# Mutating a minibinder against a DUF488 domain-containing protein

The target is a DUF488 domain-containing protein from Hyphomicrobiales.

Target sequence: MTKSMYTFGYEGLTIDRFIARLQAAGIDLVVDVRATPLSRKRGFSKTSFEQALASAGISYTHAKAMGCPKNVRDRYKRDGSWSIYTAGFLQYLGGQEQSVEEVAKLTRSKNACLVCFEADYRFCHRTYVARAVADKTGAAISHLTDQTEIVDALGAVAA

Starting binder sequence: QSEYEDFDATVPIKVKKINDDGTKKSYEAEVPVRIRVRRIGGRIHPFLTDEENKKIFEKIKEILR

Computed backbone of the complex, before any changes:
Amino acid sequence: MTKSMYTFGYEGLTIDRFIARLQAAGIDLVVDVRATPLSRKRGFSKTSFEQALASAGISYTHAKAMGCPKNVRDRYKRDGSWSIYTAGFLQYLGGQEQSVEEVAKLTRSKNACLVCFEADYRFCHRTYVARAVADKTGAAISHLTDQTEIVDALGAVAA
Amino acid sequence: QSEYEDFDATVPIKVKKINDDGTKKSYEAEVPVRIRVRRIGGRIHPFLTDEENKKIFEKIKEILR
Repeated sequence: MTKSMYTFGYEGLTIDRFIARLQAAGIDLVVDVRATPLSRKRGFSKTSFEQALASAGISYTHAKAMGCPKNVRDRYKRDGSWSIYTAGFLQYLGGQEQSVEEVAKLTRSKNACLVCFEADYRFCHRTYVARAVADKTGAAISHLTDQTEIVDALGAVAA
Repeated sequence: QSEYEDFDATVPIKVKKINDDGTKKSYEAEVPVRIRVRRIGGRIHPFLTDEENKKIFEKIKEILR
């Protein structure tokens, strides 16, 4: 029996739509993988987000170590190369083995969702965090959007 | 010497959609892709180039229409 872990980005969604979608997917734990959980979008800065989730019966934890380091983000702003970005993030994540294991432990008994900003999981570091965690837990990965759930094809091709 | 290691695979596409009336529908397909492998920090990381990712997302668009 294969357990699923989820990812979801709030780009283009109100807090109410975002939480409703999490509830529809049966999520009971949000793992916030933003390095800096601040947002000008109403409801998505850490404190407001955690409170809105709690009101919906969803637990919250901030996995700061799973956020993309500033130097990797800043380089991407300059060169626009997603290939260089992902290489830099994966190099960083390779040094975060203990933190990845801690996230894996939190998610084993929960319907967990990794959350960040980007709507498109293909262009967000959360996809690589999800794959690293799933490598430890054996979970399948599903990427949520407002109305869809897409199973991660490369998560099944485990290293 | 620095060439990528590539291999062909057929990857499953599994999509669930929630319709406006709350009903759920599942779609499945398979897409032939070329998977590229890169080595970072002694670890092997499979990935899709932009061209290969396009094949997957075009298939998703097709099956959702």

All structures and binding effects here are computed predictions, and none has been tested experimentally.

## Strand 1 and its partner strand on the target

The first design combines K16L and D50E. Binder Lys16, in strand 1, pairs its backbone with target Glu149 and rests against that residue, while Asp50, in the binder's helix, has no stable contact. Predicted binding is much weaker. Leu16 keeps the same contacts, Glu50 reaches target Phe123 and binder Val15 meets target Thr148, but binder Arg38 loses its hydrogen bond to target Thr86. This design alone cannot separate the two mutations.

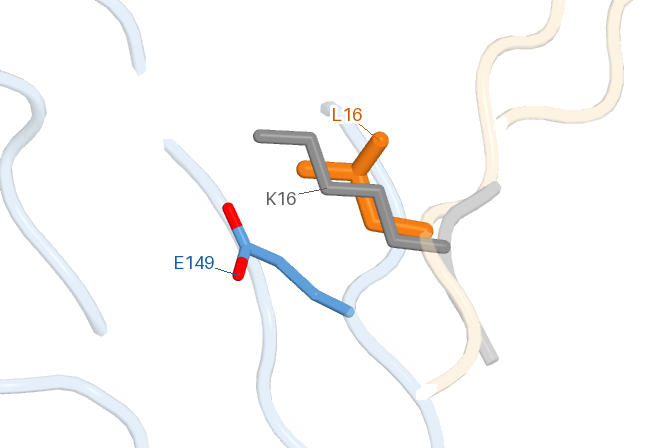
K16L beside target Glu149, with the old side chain in gray, the new one in orange and target residues in blue. In every panel, a dashed line is a polar contact in that particular model; only those that persist from model to model count as bonds in the text.

Next, K16L is made alone, again replacing the lysine that lies against target Glu149. It ranks worse than the starting sequence, which remains the working design. The backbone pairing survives, so the likely cost is the loss of a positive charge next to the glutamate.

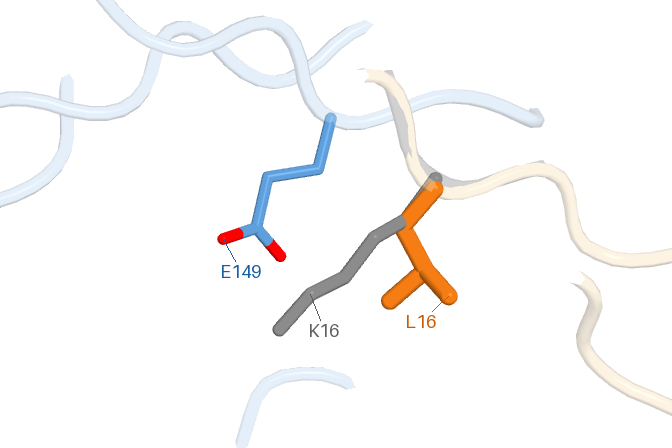
K16L on its own, next to target Glu149.

A9G and K14V also fall in strand 1. Binder Ala9 has no consistent partner, and Lys14 lies against target Val151, hydrogen-bonded backbone to backbone. The pair is predicted to be harmful. Val14 preserves those contacts, Gly9 adds none, and binder Leu64 settles against target Thr148, so the contacts do not explain the drop. Glycine may loosen the strand, though its effect is not isolated.

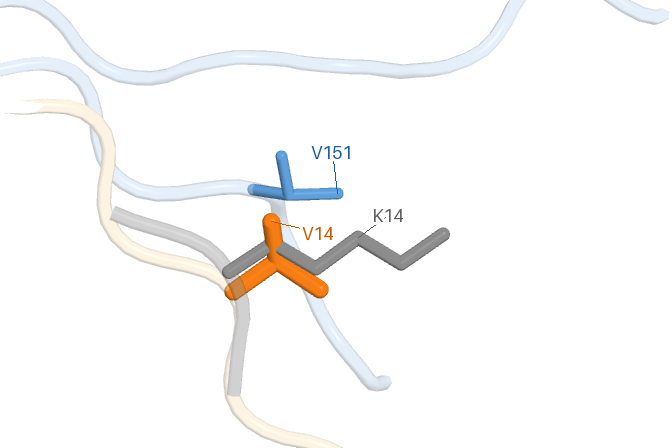
K14V alongside target Val151.

## Around target Ile150 and Leu154

I35M changes a strand 2 residue that sits on target Leu154, and L64E changes a helix residue that only grazes target Thr148. Together they give a far poorer predicted binder. Met35 still meets Leu154, binder Glu64 and Val15 both press on Thr148, and the hydrogen bond from binder Arg38 to target Thr86 disappears. A more flexible side chain at 35 or a charge replacing leucine could disturb the binder's own packing.

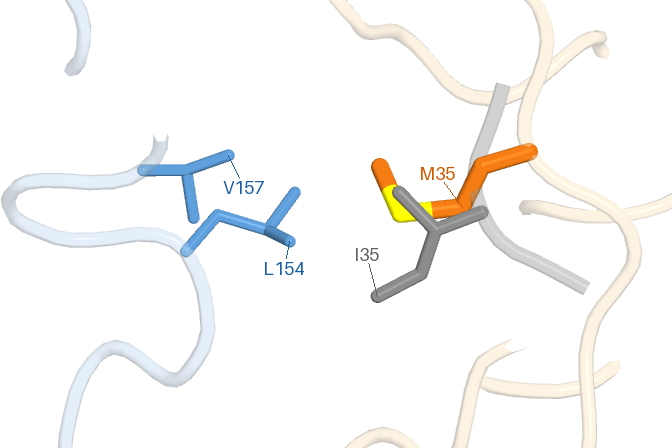
I35M with target Leu154 and Val157.

Another design pairs R43Y with I60G. Binder Arg43, in strand 3, forms a salt bridge with target Glu97, and Ile60, in the binder's helix, covers target Ile150. This ranks far worse. The binder cannot be placed reliably on the target, so there are no new contacts to interpret. Removing a charge pair and a hydrophobic contact at once is a plausible cause.

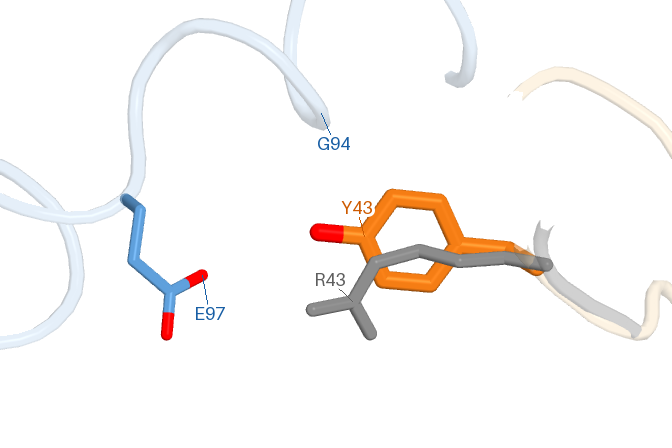
R43Y laid onto the earlier design's pose, near target Gly94 and Glu97.

## The edges of the binder's sheet

I18L alters a strand 1 residue whose backbone hydrogen-bonds to that of target Gln147. The mutation is predicted to be harmless, but with no gain it is not kept. Leu18 holds that bond and reaches target Arg21, while binder Gly41 loses its backbone bond to target Gln91. The two changes may offset each other.

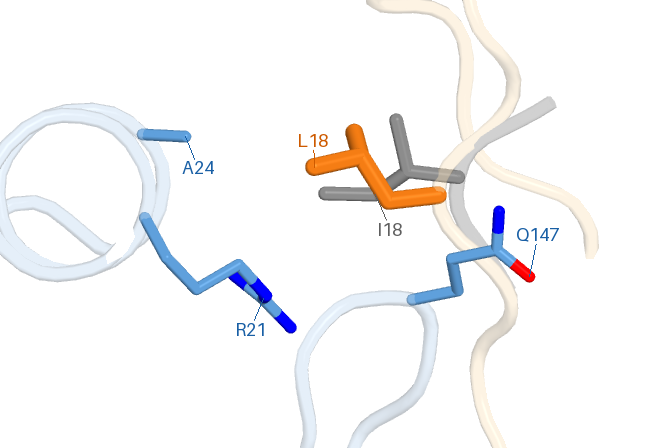
I18L among target Arg21, Ala24 and Gln147.

I44N puts a polar side chain in strand 3, where binder Ile44 just brushes target Ala159. Predicted binding is essentially unchanged, and the working design keeps isoleucine. Asn44 finds no lasting partner, which suggests that this side chain contributes little to the interface.

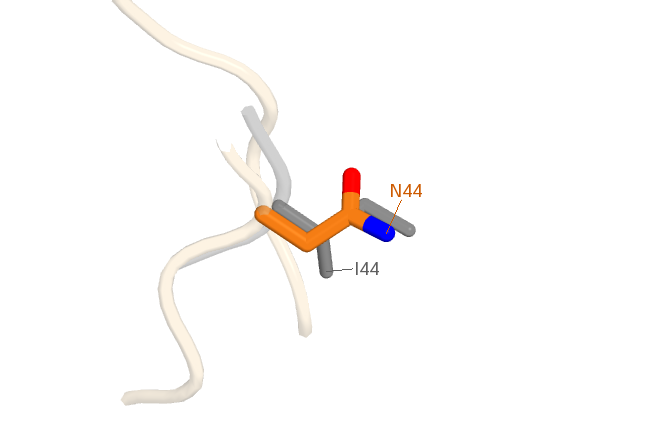
I44N, with no target residue close enough to draw.

I40M replaces a strand 2 isoleucine nestled against Ala87, Leu90 and Gln91 on a target helix. The modelled interaction gets weaker. Met40 touches only Gln91, and binder Arg38 no longer bonds to target Thr86. The compact, branched isoleucine probably fits this helical surface better than a long, flexible chain.

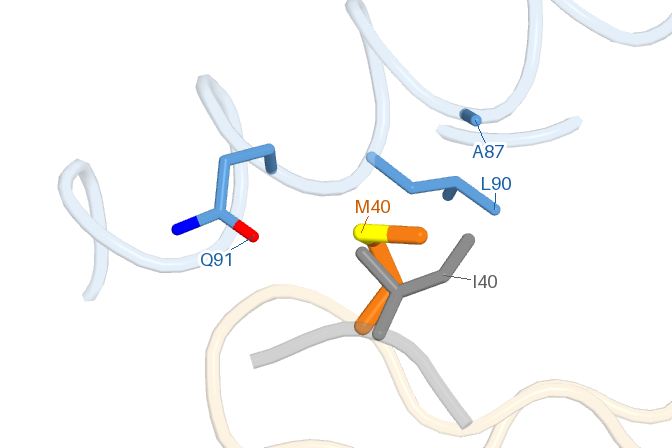
I40M facing target Ala87, Leu90 and Gln91.

## The binder's helix and the target's Arg122 loop

V15H and F57W are tried together. Binder Val15 contacts target Ile150 from strand 1, and binder Phe57 lies against target Tyr121 and Arg122. Predicted binding is far weaker, and no trustworthy arrangement of the complex emerges. Either a polar histidine beside Ile150 or a larger ring at 57 could be responsible.

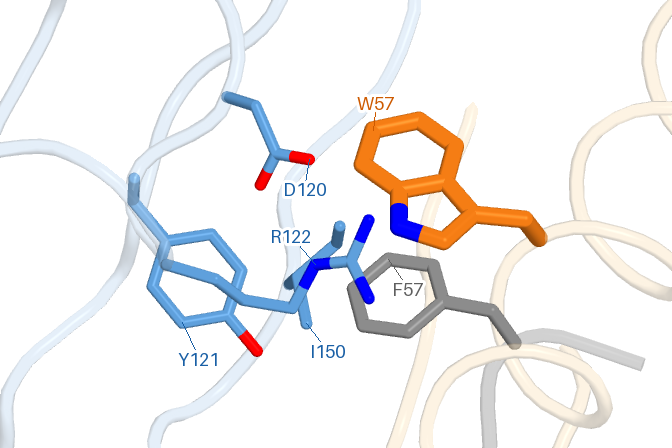
F57W from the double mutant, with target Asp120, Tyr121, Arg122 and Ile150.

F57W alone enlarges the ring that rests on target Tyr121 and Arg122. It ranks about level with the working design and is not adopted. Trp57 keeps both neighbours and extends to target Ile150. Since tryptophan is tolerated, the previous loss points to V15H, alone or in combination, perhaps because histidine suits that nonpolar spot poorly.

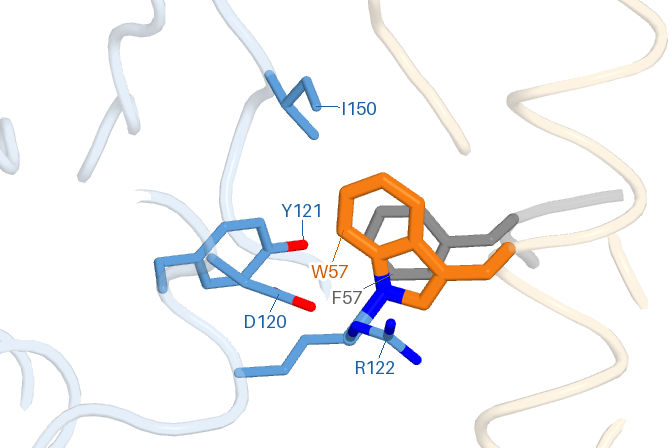
F57W alone, with target Asp120, Tyr121, Arg122 and Ile150.

## Strand 3 and the Gln147 region

K17T and R43E each remove a positive charge. Binder Lys17 only skims target Gln147 and Thr148, whereas binder Arg43 makes the salt bridge to target Glu97. The result is a poorer predicted binder. Thr17 stays just as peripheral, and Glu43 has no stable contact. The broken salt bridge is the likelier cause, consistent with the design containing R43Y, although neither changes position 43 alone.

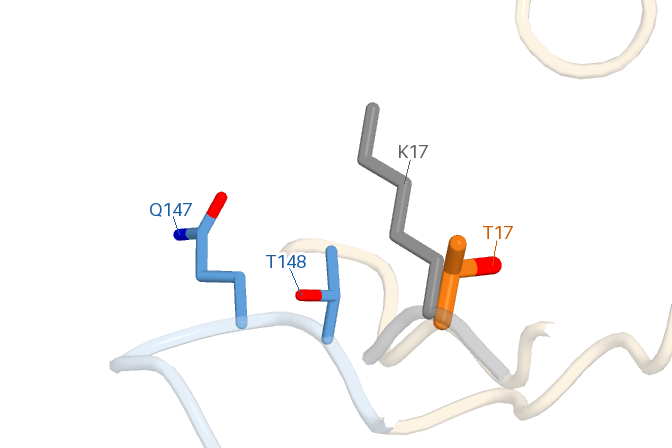
K17T near target Gln147 and Thr148.

S2M and F47T change two lightly engaged binder residues: Ser2, in the N-terminal loop, has no regular contact, and Phe47, in strand 3, hardly reaches target Leu154. Predicted binding is stronger, and both mutations enter the working design. Met2 lies on target Ala87 and Gln91, and Thr47 on target Thr86. Binder Pro46 now meets Leu154, and the backbone of binder Asn53 bonds to target Arg122.

In exchange, binder Arg38, Ile40 and Gly41 lose their links to target Thr86, Ala87 and Gln91, respectively. The binder seems to settle more favorably against the target helix, but neither mutation can take sole credit.

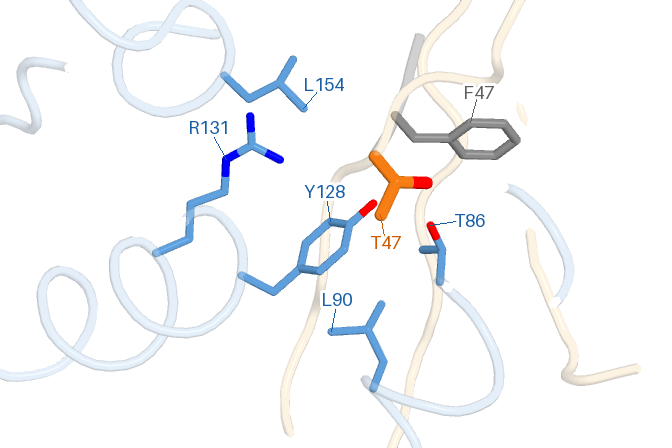
F47T with target Thr86, Leu90, Tyr128, Arg131 and Leu154.

On that background come I18F and F57Y. Binder Ile18 pairs with the backbone of target Gln147, and binder Phe57 now leans only on target Arg122. The modelled interaction is about as strong as before, so neither is carried forward. Phe18 keeps the pairing and spreads over target Arg21, Gln147 and Thr148, Tyr57 stays on Arg122, and binder Met2 leaves target Gln91. As with I18L, extra contact at 18 appears to buy little.

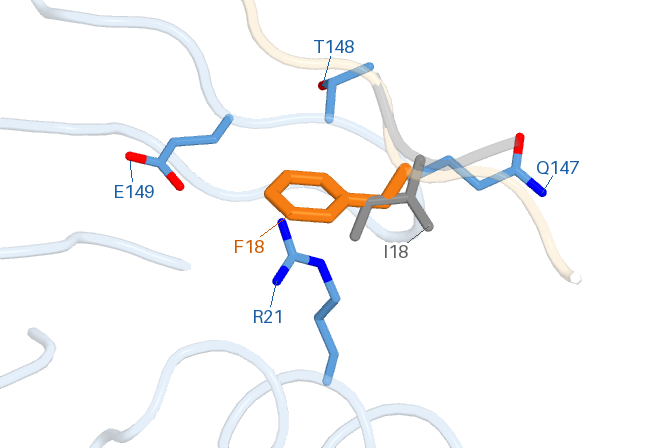
I18F beside target Arg21, Gln147, Thr148 and Glu149.

H45F swaps the strand 3 histidine that sits against target Leu90. It is predicted to be helpful and joins the working design. Phe45 covers target Leu90, Leu93 and Gly94, although binder Thr47 slips off target Thr86 and binder Asn53 loses its bond to target Arg122. A nonpolar ring probably matches this leucine-rich patch better than histidine, whose nitrogens are costly to bury without partners.

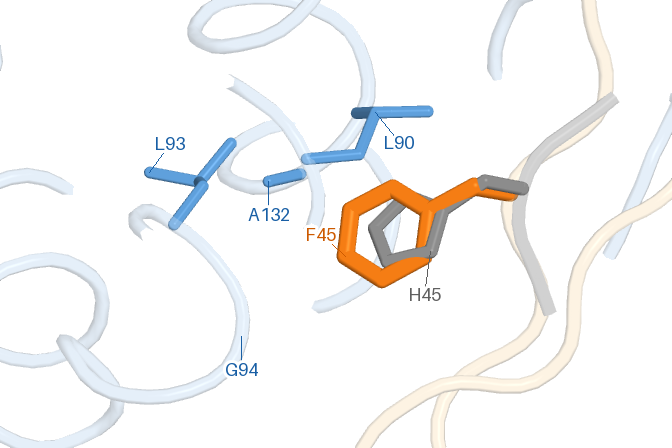
H45F with target Leu90, Leu93, Gly94 and Ala132.

## Target Phe123 and the C-terminal tail

D50E returns, now with F57G. In the working design, binder Asp50 touches target Phe123, and binder Phe57 touches target Arg122. The design ranks better, and both mutations are kept. Glu50 stays on Phe123, while Gly57 has only a glancing contact with Arg122. Binder Asn53 gains hydrogen bonds with Arg122, and binder Val15 picks up target Thr148.

Removing the ring may let the helix sit differently against this loop, or the longer glutamate may fit better. Neither is isolated, and D50E also appeared in a far poorer predicted binder alongside K16L, so it cannot be called helpful in general.

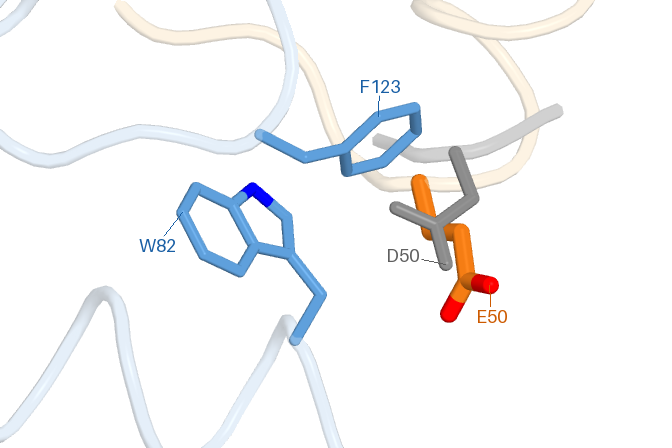
D50E near target Trp82 and Phe123.

V15Q is combined with P46W. Binder Val15 rests on target Thr148 and Ile150, and binder Pro46, in strand 3, now only brushes target Arg131, Leu154 and Ala158. Predicted binding is weaker, so the working design stands. Trp46 makes a backbone hydrogen bond to Arg131 and contacts target Leu154, Val157 and Ala158. However, Gln15 retains only Ile150, and binder Asn53 loses its bond to the backbone of target Arg122. A larger polar residue at 15 may be the problem, echoing V15H, but replacing proline could also shift strand 3.

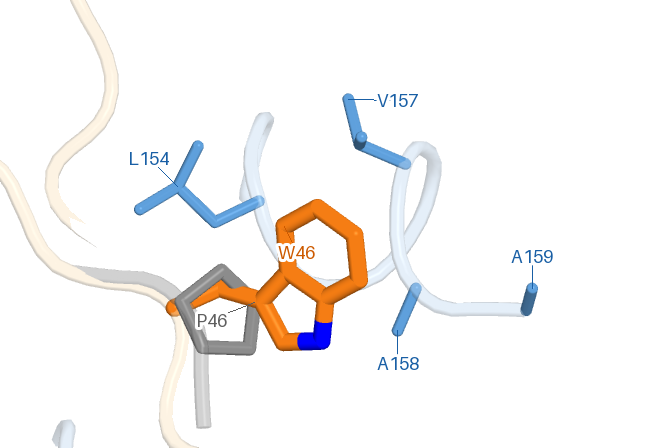
P46W with target Leu154, Val157, Ala158 and Ala159.

## The interface as a whole

The best design carries S2M, H45F, F47T, D50E and F57G. It ranks far better than the start, and its interface is modelled with confidence.

Final binder sequence: QMEYEDFDATVPIKVKKINDDGTKKSYEAEVPVRIRVRRIGGRIFPTLTEEENKKIGEKIKEILR

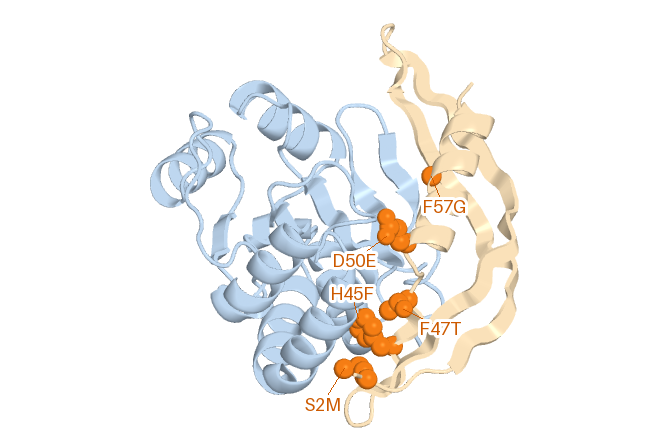
The whole final complex, with the target in pale blue, the binder in pale orange and side chains that differ from the start as orange spheres.

The predictions favor a binder that pairs its backbone at positions 14, 16 and 18 with target Val151, Glu149 and Gln147. Along that strand, they prefer lysine to leucine at 16 and appear to want a small, nonpolar residue at 15. Hydrophobic side chains flank the pairing, with binder Val15 and Ile60 on target Ile150, and binder Ile35 and Leu48 on target Leu154.

At target Leu90, they favor a branched isoleucine at binder position 40 and a nonpolar ring at 45, the only gain traced to a single mutation. Binder Met2 and Thr47 are favored as a pair along the same helix. A positive charge seems to suit position 43, where arginine ends up bridging target Glu97 and Asp135. At target Arg122 and Phe123, binder Glu50, Asn53 and Ile56 supply the contacts, and position 57 needs no aromatic ring when Glu50 is present.

The predictions argue against K16L and I40M directly. With less certainty, because the mutations came in pairs, they also discourage polar residues at 15, loss of Arg43, glycine at 9 or 60, and I35M with L64E. Additional contacts at 18, 46 or 57 do not by themselves signal stronger predicted binding.